The target is a RelE/ParE family toxin from a type II toxin-antitoxin system of Halobacteria. The site combines a stretch of strand with helical surface, mixing hydrophobic and charged side chains.

Target sequence: MPLTVSEVTLHTEYVFSDLSSSKFSDQDKEDVLDDVDELREQLTTWNRYLNQSLGTLTTDGPHTVYRRRVGDLRSYFVRDGDTLWCIGVGERKNTYDRDLDKIIKRADTL

Starting nanobody: QVQLVESGGGLVQAEGSLRLSCLVSGDYPGVLLDGWYRQAPGKQREFVARILFDGSISYADSVRGRFTISKDNSKKTLYLQMGSLQPEDTAVYYCRLIDRRFYWGQGTQVTVSS

The two are predicted to dock like this:
């Protein structure tokens, strides 16, 4: 499994859909967007390995799902080739099982 | 490809005004203009003003009431109207665009003299 990516991309349709929920404050939305940009800098400008910046979740399918804490939120990422996609956001208090069904379905559309 | 070009910076006396522009070049619909950030010498880049994807507007406390962010989608341009400028507003000002990738401009210098 490659340890680095050359690009970090935000799936705006999926991520904005998640963030439009009334449970997320304007500050939550700002924090997630700023955090993805910070992650991009770490991975592509500073060439950090994925596991230095992200946690990994085990799945049954072909996708490796990565996660990252953003305050009380959790952002989810999948890799497609040399690109890391931010593909979803959930509340940190939720179990991974609920979020993972959504993320895996979205990853299949990439 | 997408490029951001900031303009409108310069030297201004305290209590003066400037209007910054950020032009998005490139042939790509669906552009989300995000906002303005600044970096003073020896400091980290900080948020100034933004228009969120749902249209809401947010300002840093240090500029609230003095700066106004706006955009003109037909011109693919983001604006920052800066009033009542003070020496502590001296910085390089950057715009950011989110369109699946994150894009930053090269910045425009604003210098406020006493």
């Amino acid at each position: 499994m490659p340890l680095t990516v050359s690009e970090v991309t935000l799936h705006t349709e999926y991520v904005f859909s998640d963030l439009s929920s009334s449970k997320f404050s304007d500050q939550d939305k700002e924090d997630v967007l700023d955090d993805v940009d910070e992650l991009r800098e770490q991975l592509t400008t500073w060439n950090r390995y994925l596991n230095q910046s992200l946690g990994t979740l085990t799945t049954d399918g072909p996708h490796t799902v990565y996660r990252r804490r953003v305050g009380d939120l959790r952002s989810y990422f999948v890799r497609d080739g040399d690109t890391l996609w931010c593909i979803g956001v959930g509340e940190r208090k939720n179990t991974y099982d609920r979020d993972l069904d959504k993320i895996i379905k979205r990853a299949d559309t990439l | 490809q997408v490029q951001l070009v900031e303009s409108g910076g310069g030297l201004v006396q305290a209590e003066g005004s400037l209007r910054l522009s950020c032009l998005v070049s490139g042939d790509y619909p669906g552009v989300l203009l995000d906002g303005w950030y600044r970096q003073a010498p020896g400091k980290q880049r900080e948020f100034v003003a933004r228009i969120l994807f749902d249209g809401s507007i947010s300002y840093a406390d240090s500029v609230r009431g003095r700066f106004t962010i706006s955009k003109d989608n037909s011109k693919k341009t983001l604006y920052l109207q800066m009033g009542s400028l003070q020496p502590e507003d001296t910085a390089v000002y950057y715009c950011r665009l989110i369109d699946r990738r994150f894009y930053w401009g090269q910045g425009t210098q604003v210098t406020v003299s006493s």

All structures and binding outcomes here are computer predictions, not measurements. Numbering runs sequentially along each chain, not by an antibody scheme. Each trial mutates the parent, the best nanobody so far.

What does Gly30Asn in CDR1 do? It is expected to help, and is kept. Neither residue steadily touches the target, though the binder's Leu52 gains contact with target Lys29. Replacing flexible glycine may act indirectly, through loop shape.

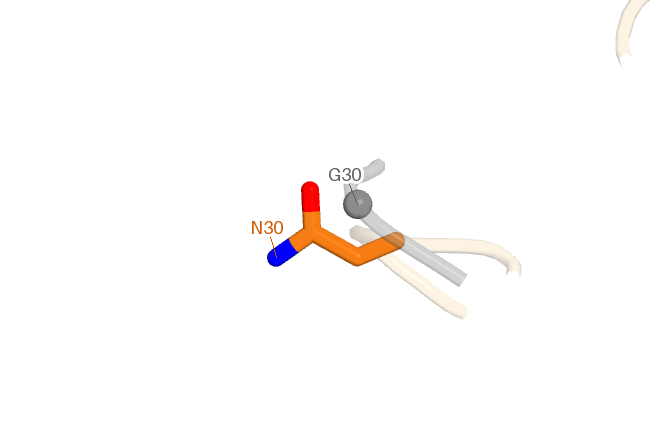
Gly30Asn, with no target residue close enough to draw; close-ups show old side chains in gray, new ones in orange and target residues in blue. Here and below, any dashes link polar atoms that lie close in one sampled model; the discussion ignores those that don't recur across predictions.

How do Arg101Asn and Phe102Tyr in CDR3 fare together? The variant ranks far lower, with no reliable binding pose. In the parent, Arg101 forms a salt bridge with target Glu7, and Phe102 rests against target Leu10, Val36, Asp37 and Arg40. Either change could be responsible.

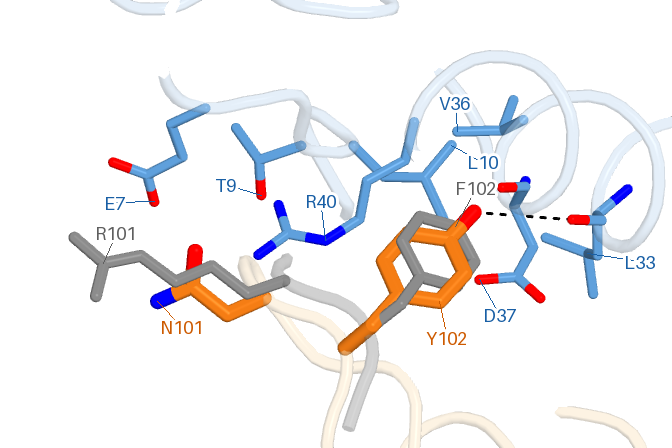
Arg101Asn and Phe102Tyr near target Glu7, Leu10, Val36, Asp37 and Arg40.

What about Tyr28Leu in CDR1 with Phe53Leu in CDR2? The pair is expected to hurt badly, and the model cannot place the binder confidently. Tyr28 has no steady target contact, whereas Phe53 lies against target Phe16, Leu19 and Lys29. Leucine may fit there less well, but the effects cannot be separated.

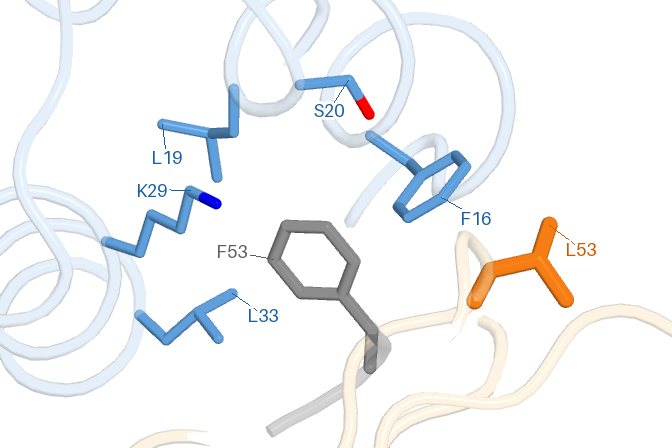
Phe53Leu near target Phe16, Leu19 and Lys29.

What happens with Phe53Gly alone? It ranks far lower, without a dependable pose. Glycine removes the ring that covers target Phe16 and Leu19, packing that this parent appears to need.

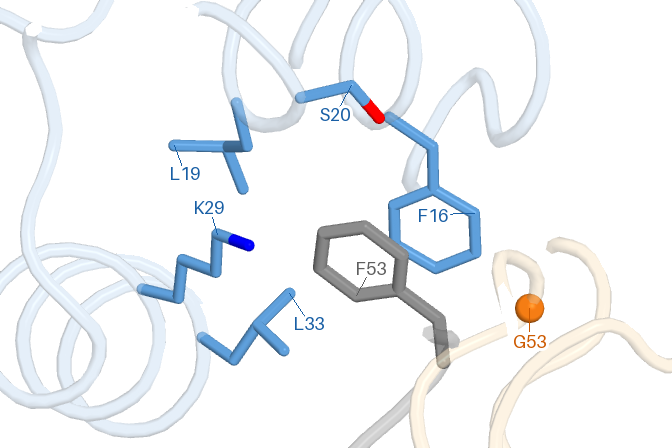
Phe53Gly near target Phe16, Leu19 and Lys29.

How does Ser56Val in CDR2 fare with Arg101Gln? The ranking barely moves, so the parent stays. Val56 rests on target Asp26, which serine only grazes. Gln101 trades the salt bridge for hydrogen bonds to target Glu7 and Thr9, suggesting that a neutral polar group can serve here, at least alongside Val56.

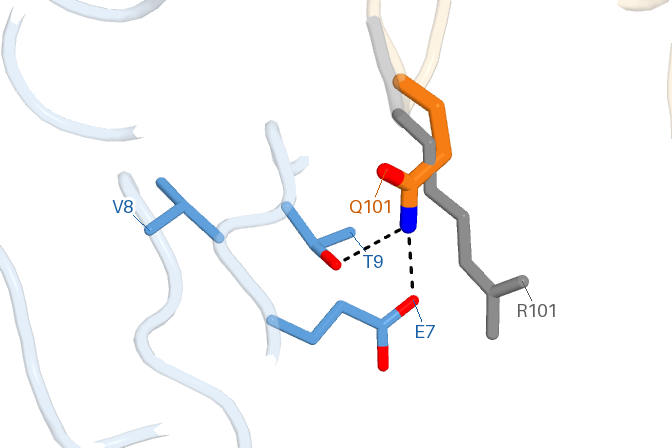
Arg101Gln beside target Glu7, Val8 and Thr9.

What is the effect of Arg96Trp in CDR3? It is expected to hurt greatly, leaving no trustworthy pose. Arg96 forms salt bridges with target Asp34 and Asp37, which a bulky, uncharged ring cannot replace.

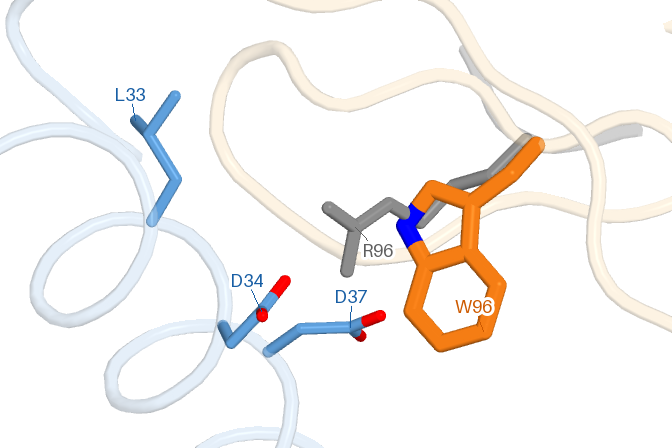
Arg96Trp laid onto the parent's pose, near target Leu33, Asp34 and Asp37.

Where does Ser56Pro with Phe102Tyr land? It ranks lower. Pro56 touches target Asp26, and Tyr102 gains a backbone hydrogen bond with target Thr9 but leaves Val36 and Asp37. The binder's Arg96 also loses its bridge to target Asp34. The interface seems to shift, with new contacts failing to offset those lost.

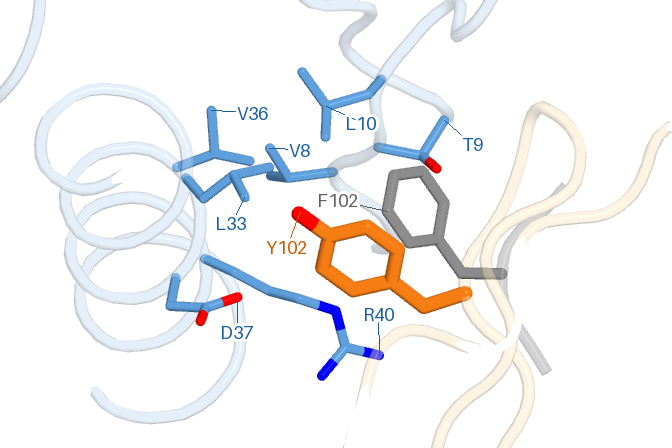
Phe102Tyr near target Thr9, Leu10, Val36 and Arg40, with the parent laid onto the new pose.

What if Phe53Gly comes with Arg100Ala in CDR3? This pair ranks higher and becomes the parent. Gly53 only brushes target Phe16. Ala100 gives up packing on target Thr9 but keeps the backbone hydrogen bond with target Leu10, while the binder's Leu32 gains target Val15. Since Phe53Gly alone ranks far lower, Arg100Ala makes the difference in this background, perhaps by letting the binder settle differently.

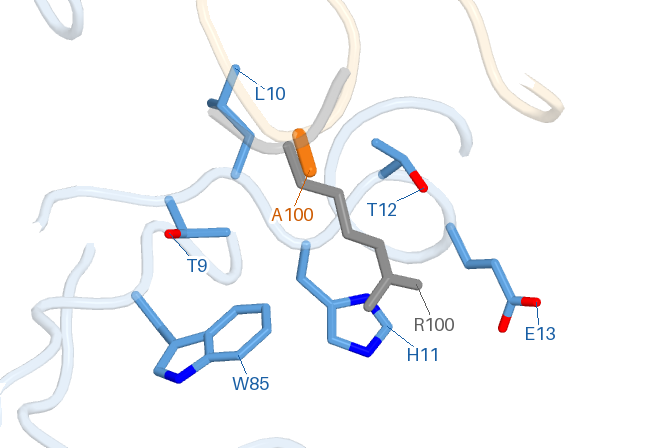
Arg100Ala beside target Thr9, Leu10, Thr12 and Trp85.

What follows from Ala100Thr? A much lower ranking. The backbone bond with target Leu10 survives, but the binder's Leu33 loses target Glu30. Threonine's branched side chain may sit awkwardly against the strand, though the contacts do not explain so large a drop.

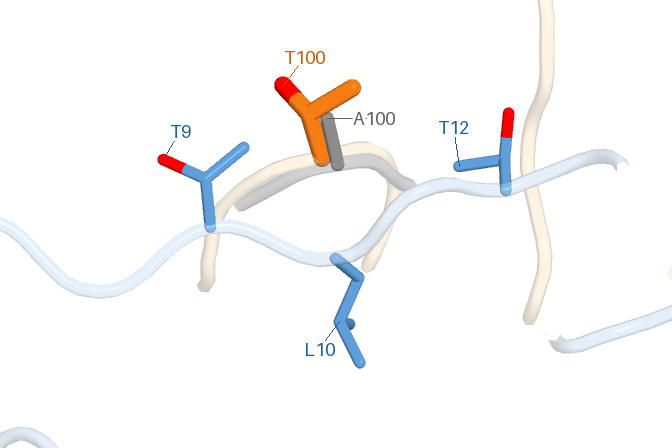
Ala100Thr beside target Thr9, Leu10 and Thr12.

How do Pro29Ser in CDR1 and Arg50Ile in CDR2 perform? They are expected to help greatly, and both are carried forward. Position 29 makes no steady target contact before or after. Ile50 still lies against target Glu30, without arginine's salt bridge, and the binder's framework Tyr37 now reaches that glutamate. The shorter side chain may make room for tyrosine, but neither mutation is tested alone.

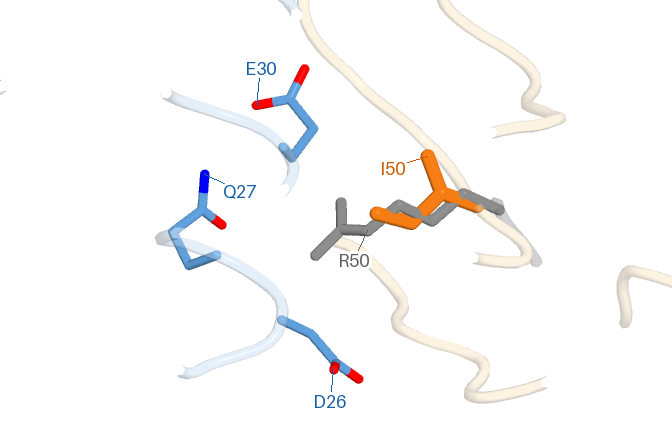
Arg50Ile near target Asp26, Gln27 and Glu30.

What about the reversions Gly53Phe and Ala100Arg? Together they rank lower. Phe53 covers target Phe16, Leu19, Ser20 and Lys29, and Arg100 reaches target Thr9 and Trp85, but the binder's Tyr37 stops packing against target Glu30. The larger side chains may hold the binder in a less favorable position.

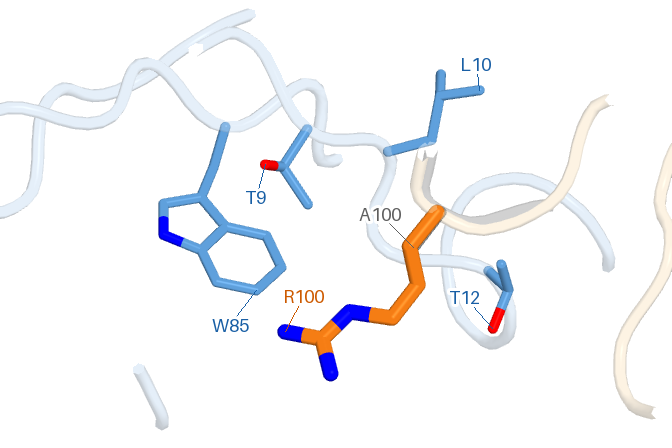
Ala100Arg beside target Thr9, Leu10 and Trp85.

What comes of Ile57Asn in CDR2 with Phe102Gly? The design ranks far lower and has no convincing pose. Ile57 only skims target Asp26, so the likelier cause is removing the Phe102 ring from target Leu10, Val36, Asp37 and Arg40.

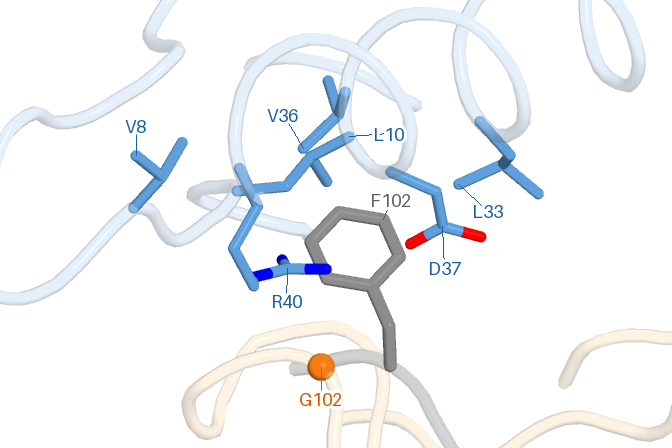
Phe102Gly near target Leu10, Val36, Asp37 and Arg40.

How do Ser56Thr and Ser58Asn in CDR2 compare with the parent? They are expected to hurt. Thr56 touches target Asp26 without the hydrogen bond that Ser56 now makes, and position 58 remains marginal. The binder's Tyr37 also loses its hydrogen bond and packing with target Glu30, so lost polar contacts plausibly explain the decline.

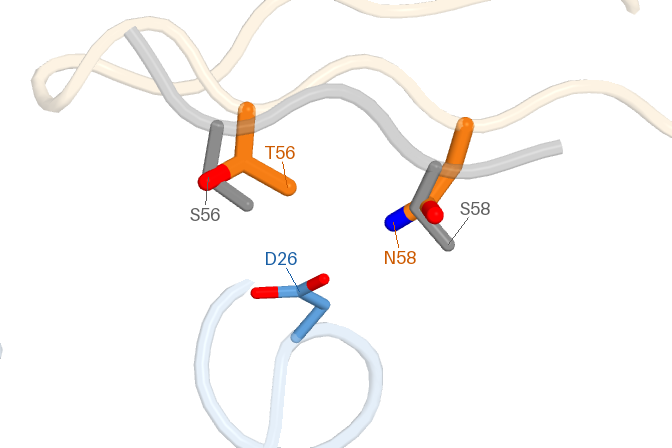
Ser56Thr and Ser58Asn near target Asp26.

What does Leu32Val in CDR1 do? It ranks lower. Leucine spans target Leu10, Thr12, Val15, Phe16 and Leu33, whereas the shorter valine misses Leu10 and Val15. The binder's Asn30 also loses the contact it has by now with target Thr12. This largely hydrophobic patch appears to reward reach.

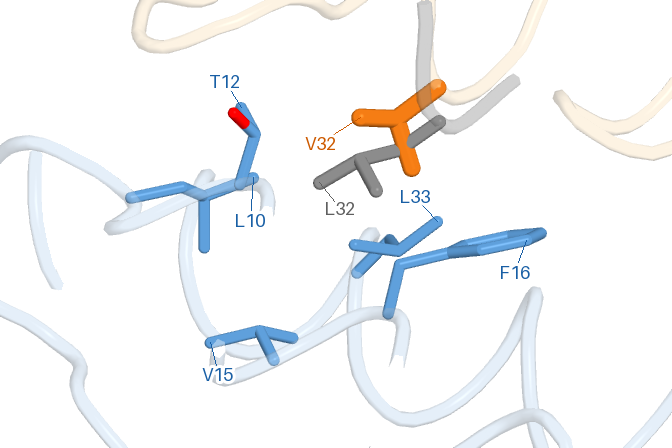
Leu32Val among target Leu10, Thr12, Val15, Phe16 and Leu33.

How does Leu52Val in CDR2 fare with Ala100Leu? The ranking falls steeply, and no pose is reliable. Valine may fall short of target Asp26 and Lys29, which Leu52 touches, or Leu100 may crowd the backbone pairing with target Leu10.

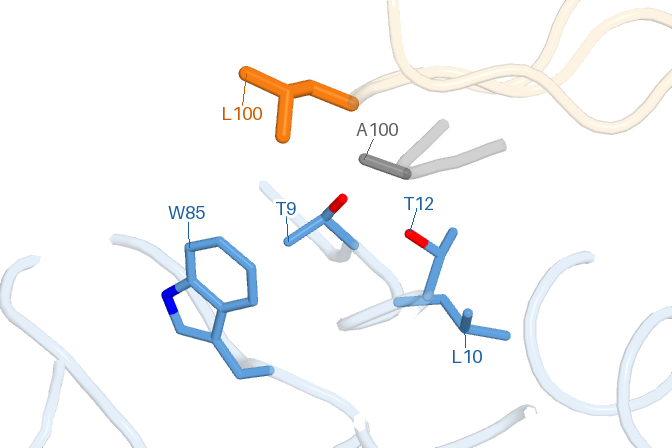
Ala100Leu beside target Thr9, Leu10, Thr12 and Trp85.

And Val31Ala in CDR1 with Ala100Arg? These are expected to hurt substantially. Position 31 has no steady target contact either way. Arg100 keeps the backbone bond and adds target Thr9 and Trp85, while the binder's Asn30 loses target Thr12. Altered CDR1 shape or bulk at position 100 could be the cause.

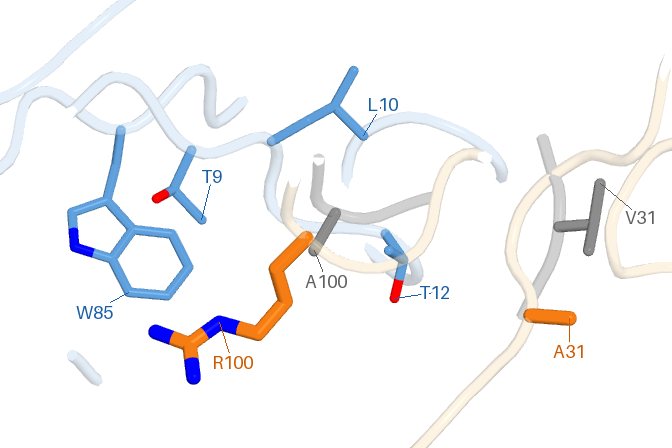
Val31Ala and Ala100Arg, with target Thr9, Leu10, Thr12 and Trp85.

What happens when Arg96Lys accompanies Phe102Tyr? The variant ranks far lower, with its placement uncertain. Lysine changes the group that pairs with target Asp34 and Asp37, while tyrosine adds a hydroxyl to the ring beside target Leu10 and Val36. This trial cannot divide the cost between them.

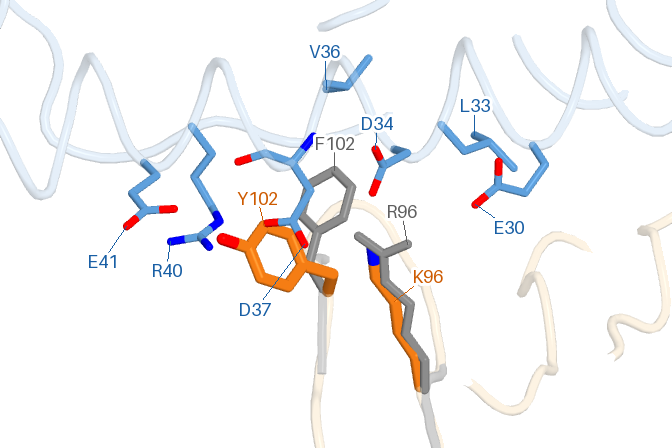
Arg96Lys and Phe102Tyr laid onto the parent's pose, near target Asp34, Val36, Asp37 and Arg40.

What does Arg96Lys do by itself? It too ranks far lower. Lysine keeps the salt bridges to target Asp34 and Asp37, but the binder's Tyr37 loses its packing on target Glu30. Charge alone seems insufficient, and arginine's broad, flat guanidinium group may provide better geometry.

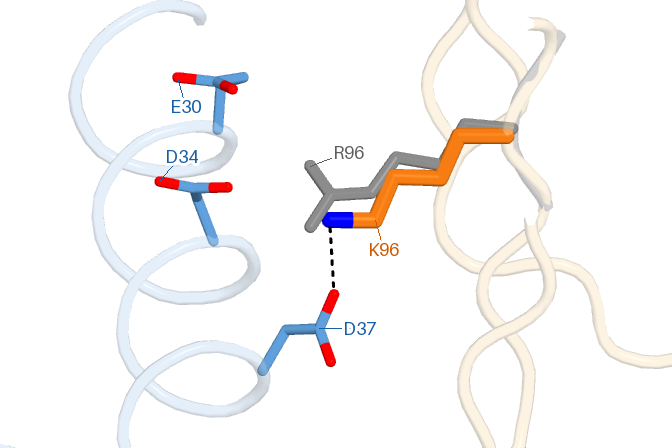
Arg96Lys near target Glu30, Asp34 and Asp37.

What is the effect of Ala100Pro? It is expected to hurt severely. Proline touches target Leu10, but the backbone hydrogen bond disappears, as fits a residue with no amide hydrogen. Despite new contacts from Phe47 and Asp54, the binder's Asn30, Leu32 and Leu33 lose target Thr12, Val15 and Glu30, respectively.

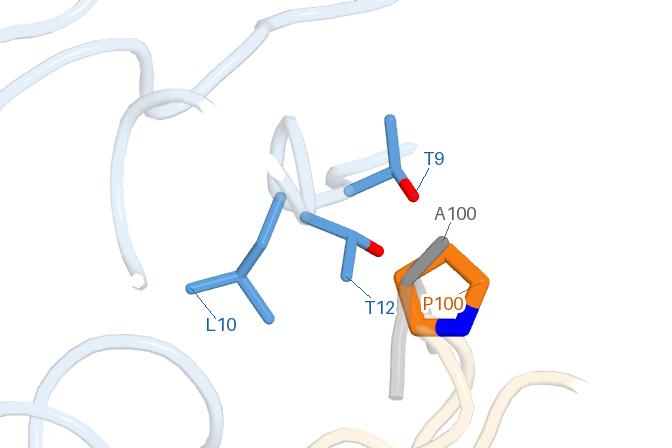
Ala100Pro beside target Thr9, Leu10 and Thr12.

The best design overall carries Pro29Ser, Gly30Asn, Arg50Ile, Phe53Gly and Arg100Ala. It ranks far higher than the start, and its predicted interface is confident.

Final nanobody: QVQLVESGGGLVQAEGSLRLSCLVSGDYSNVLLDGWYRQAPGKQREFVAIILGDGSISYADSVRGRFTISKDNSKKTLYLQMGSLQPEDTAVYYCRLIDARFYWGQGTQVTVSS

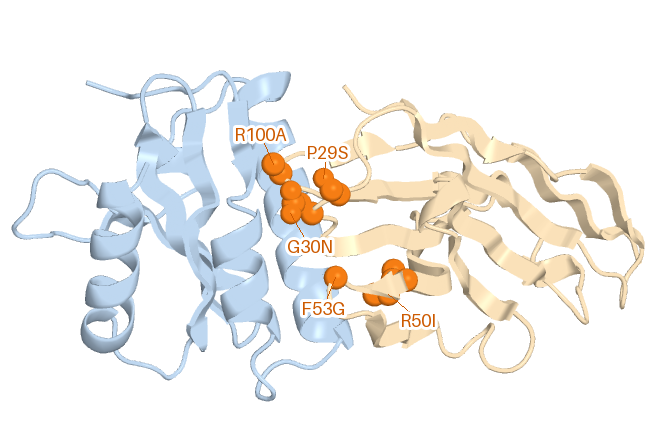
The final complex, with the target pale blue, the binder pale orange and side chains that differ from the start as orange spheres.

For this target, the predictions favor arginine at binder position 96, facing target Asp34 and Asp37, and phenylalanine at 102, between target Leu10 and the helix bearing Val36. They favor leucine at 32, long enough to reach target Leu10 and Val15, and a small alanine at 100, whose backbone pairs with target Leu10. Around target Glu30, they favor the binder's Ile50 and Tyr37, in a design that also carries Ser29. Nearby, the binder's Leu52 and Ser56 meet target Asp26, and its Asp54 pairs with target Lys29. Binder position 101 appears to accept arginine or glutamine opposite target Glu7.

The predictions disfavor replacing the binder's Arg96, even with lysine, shortening its Leu32, or putting threonine or proline at 100. Every variant that alters Phe102 or enlarges Ala100 ranks lower, though many carry another mutation. Glycine at binder position 53 is favored only alongside Ala100, so those positions are best judged together.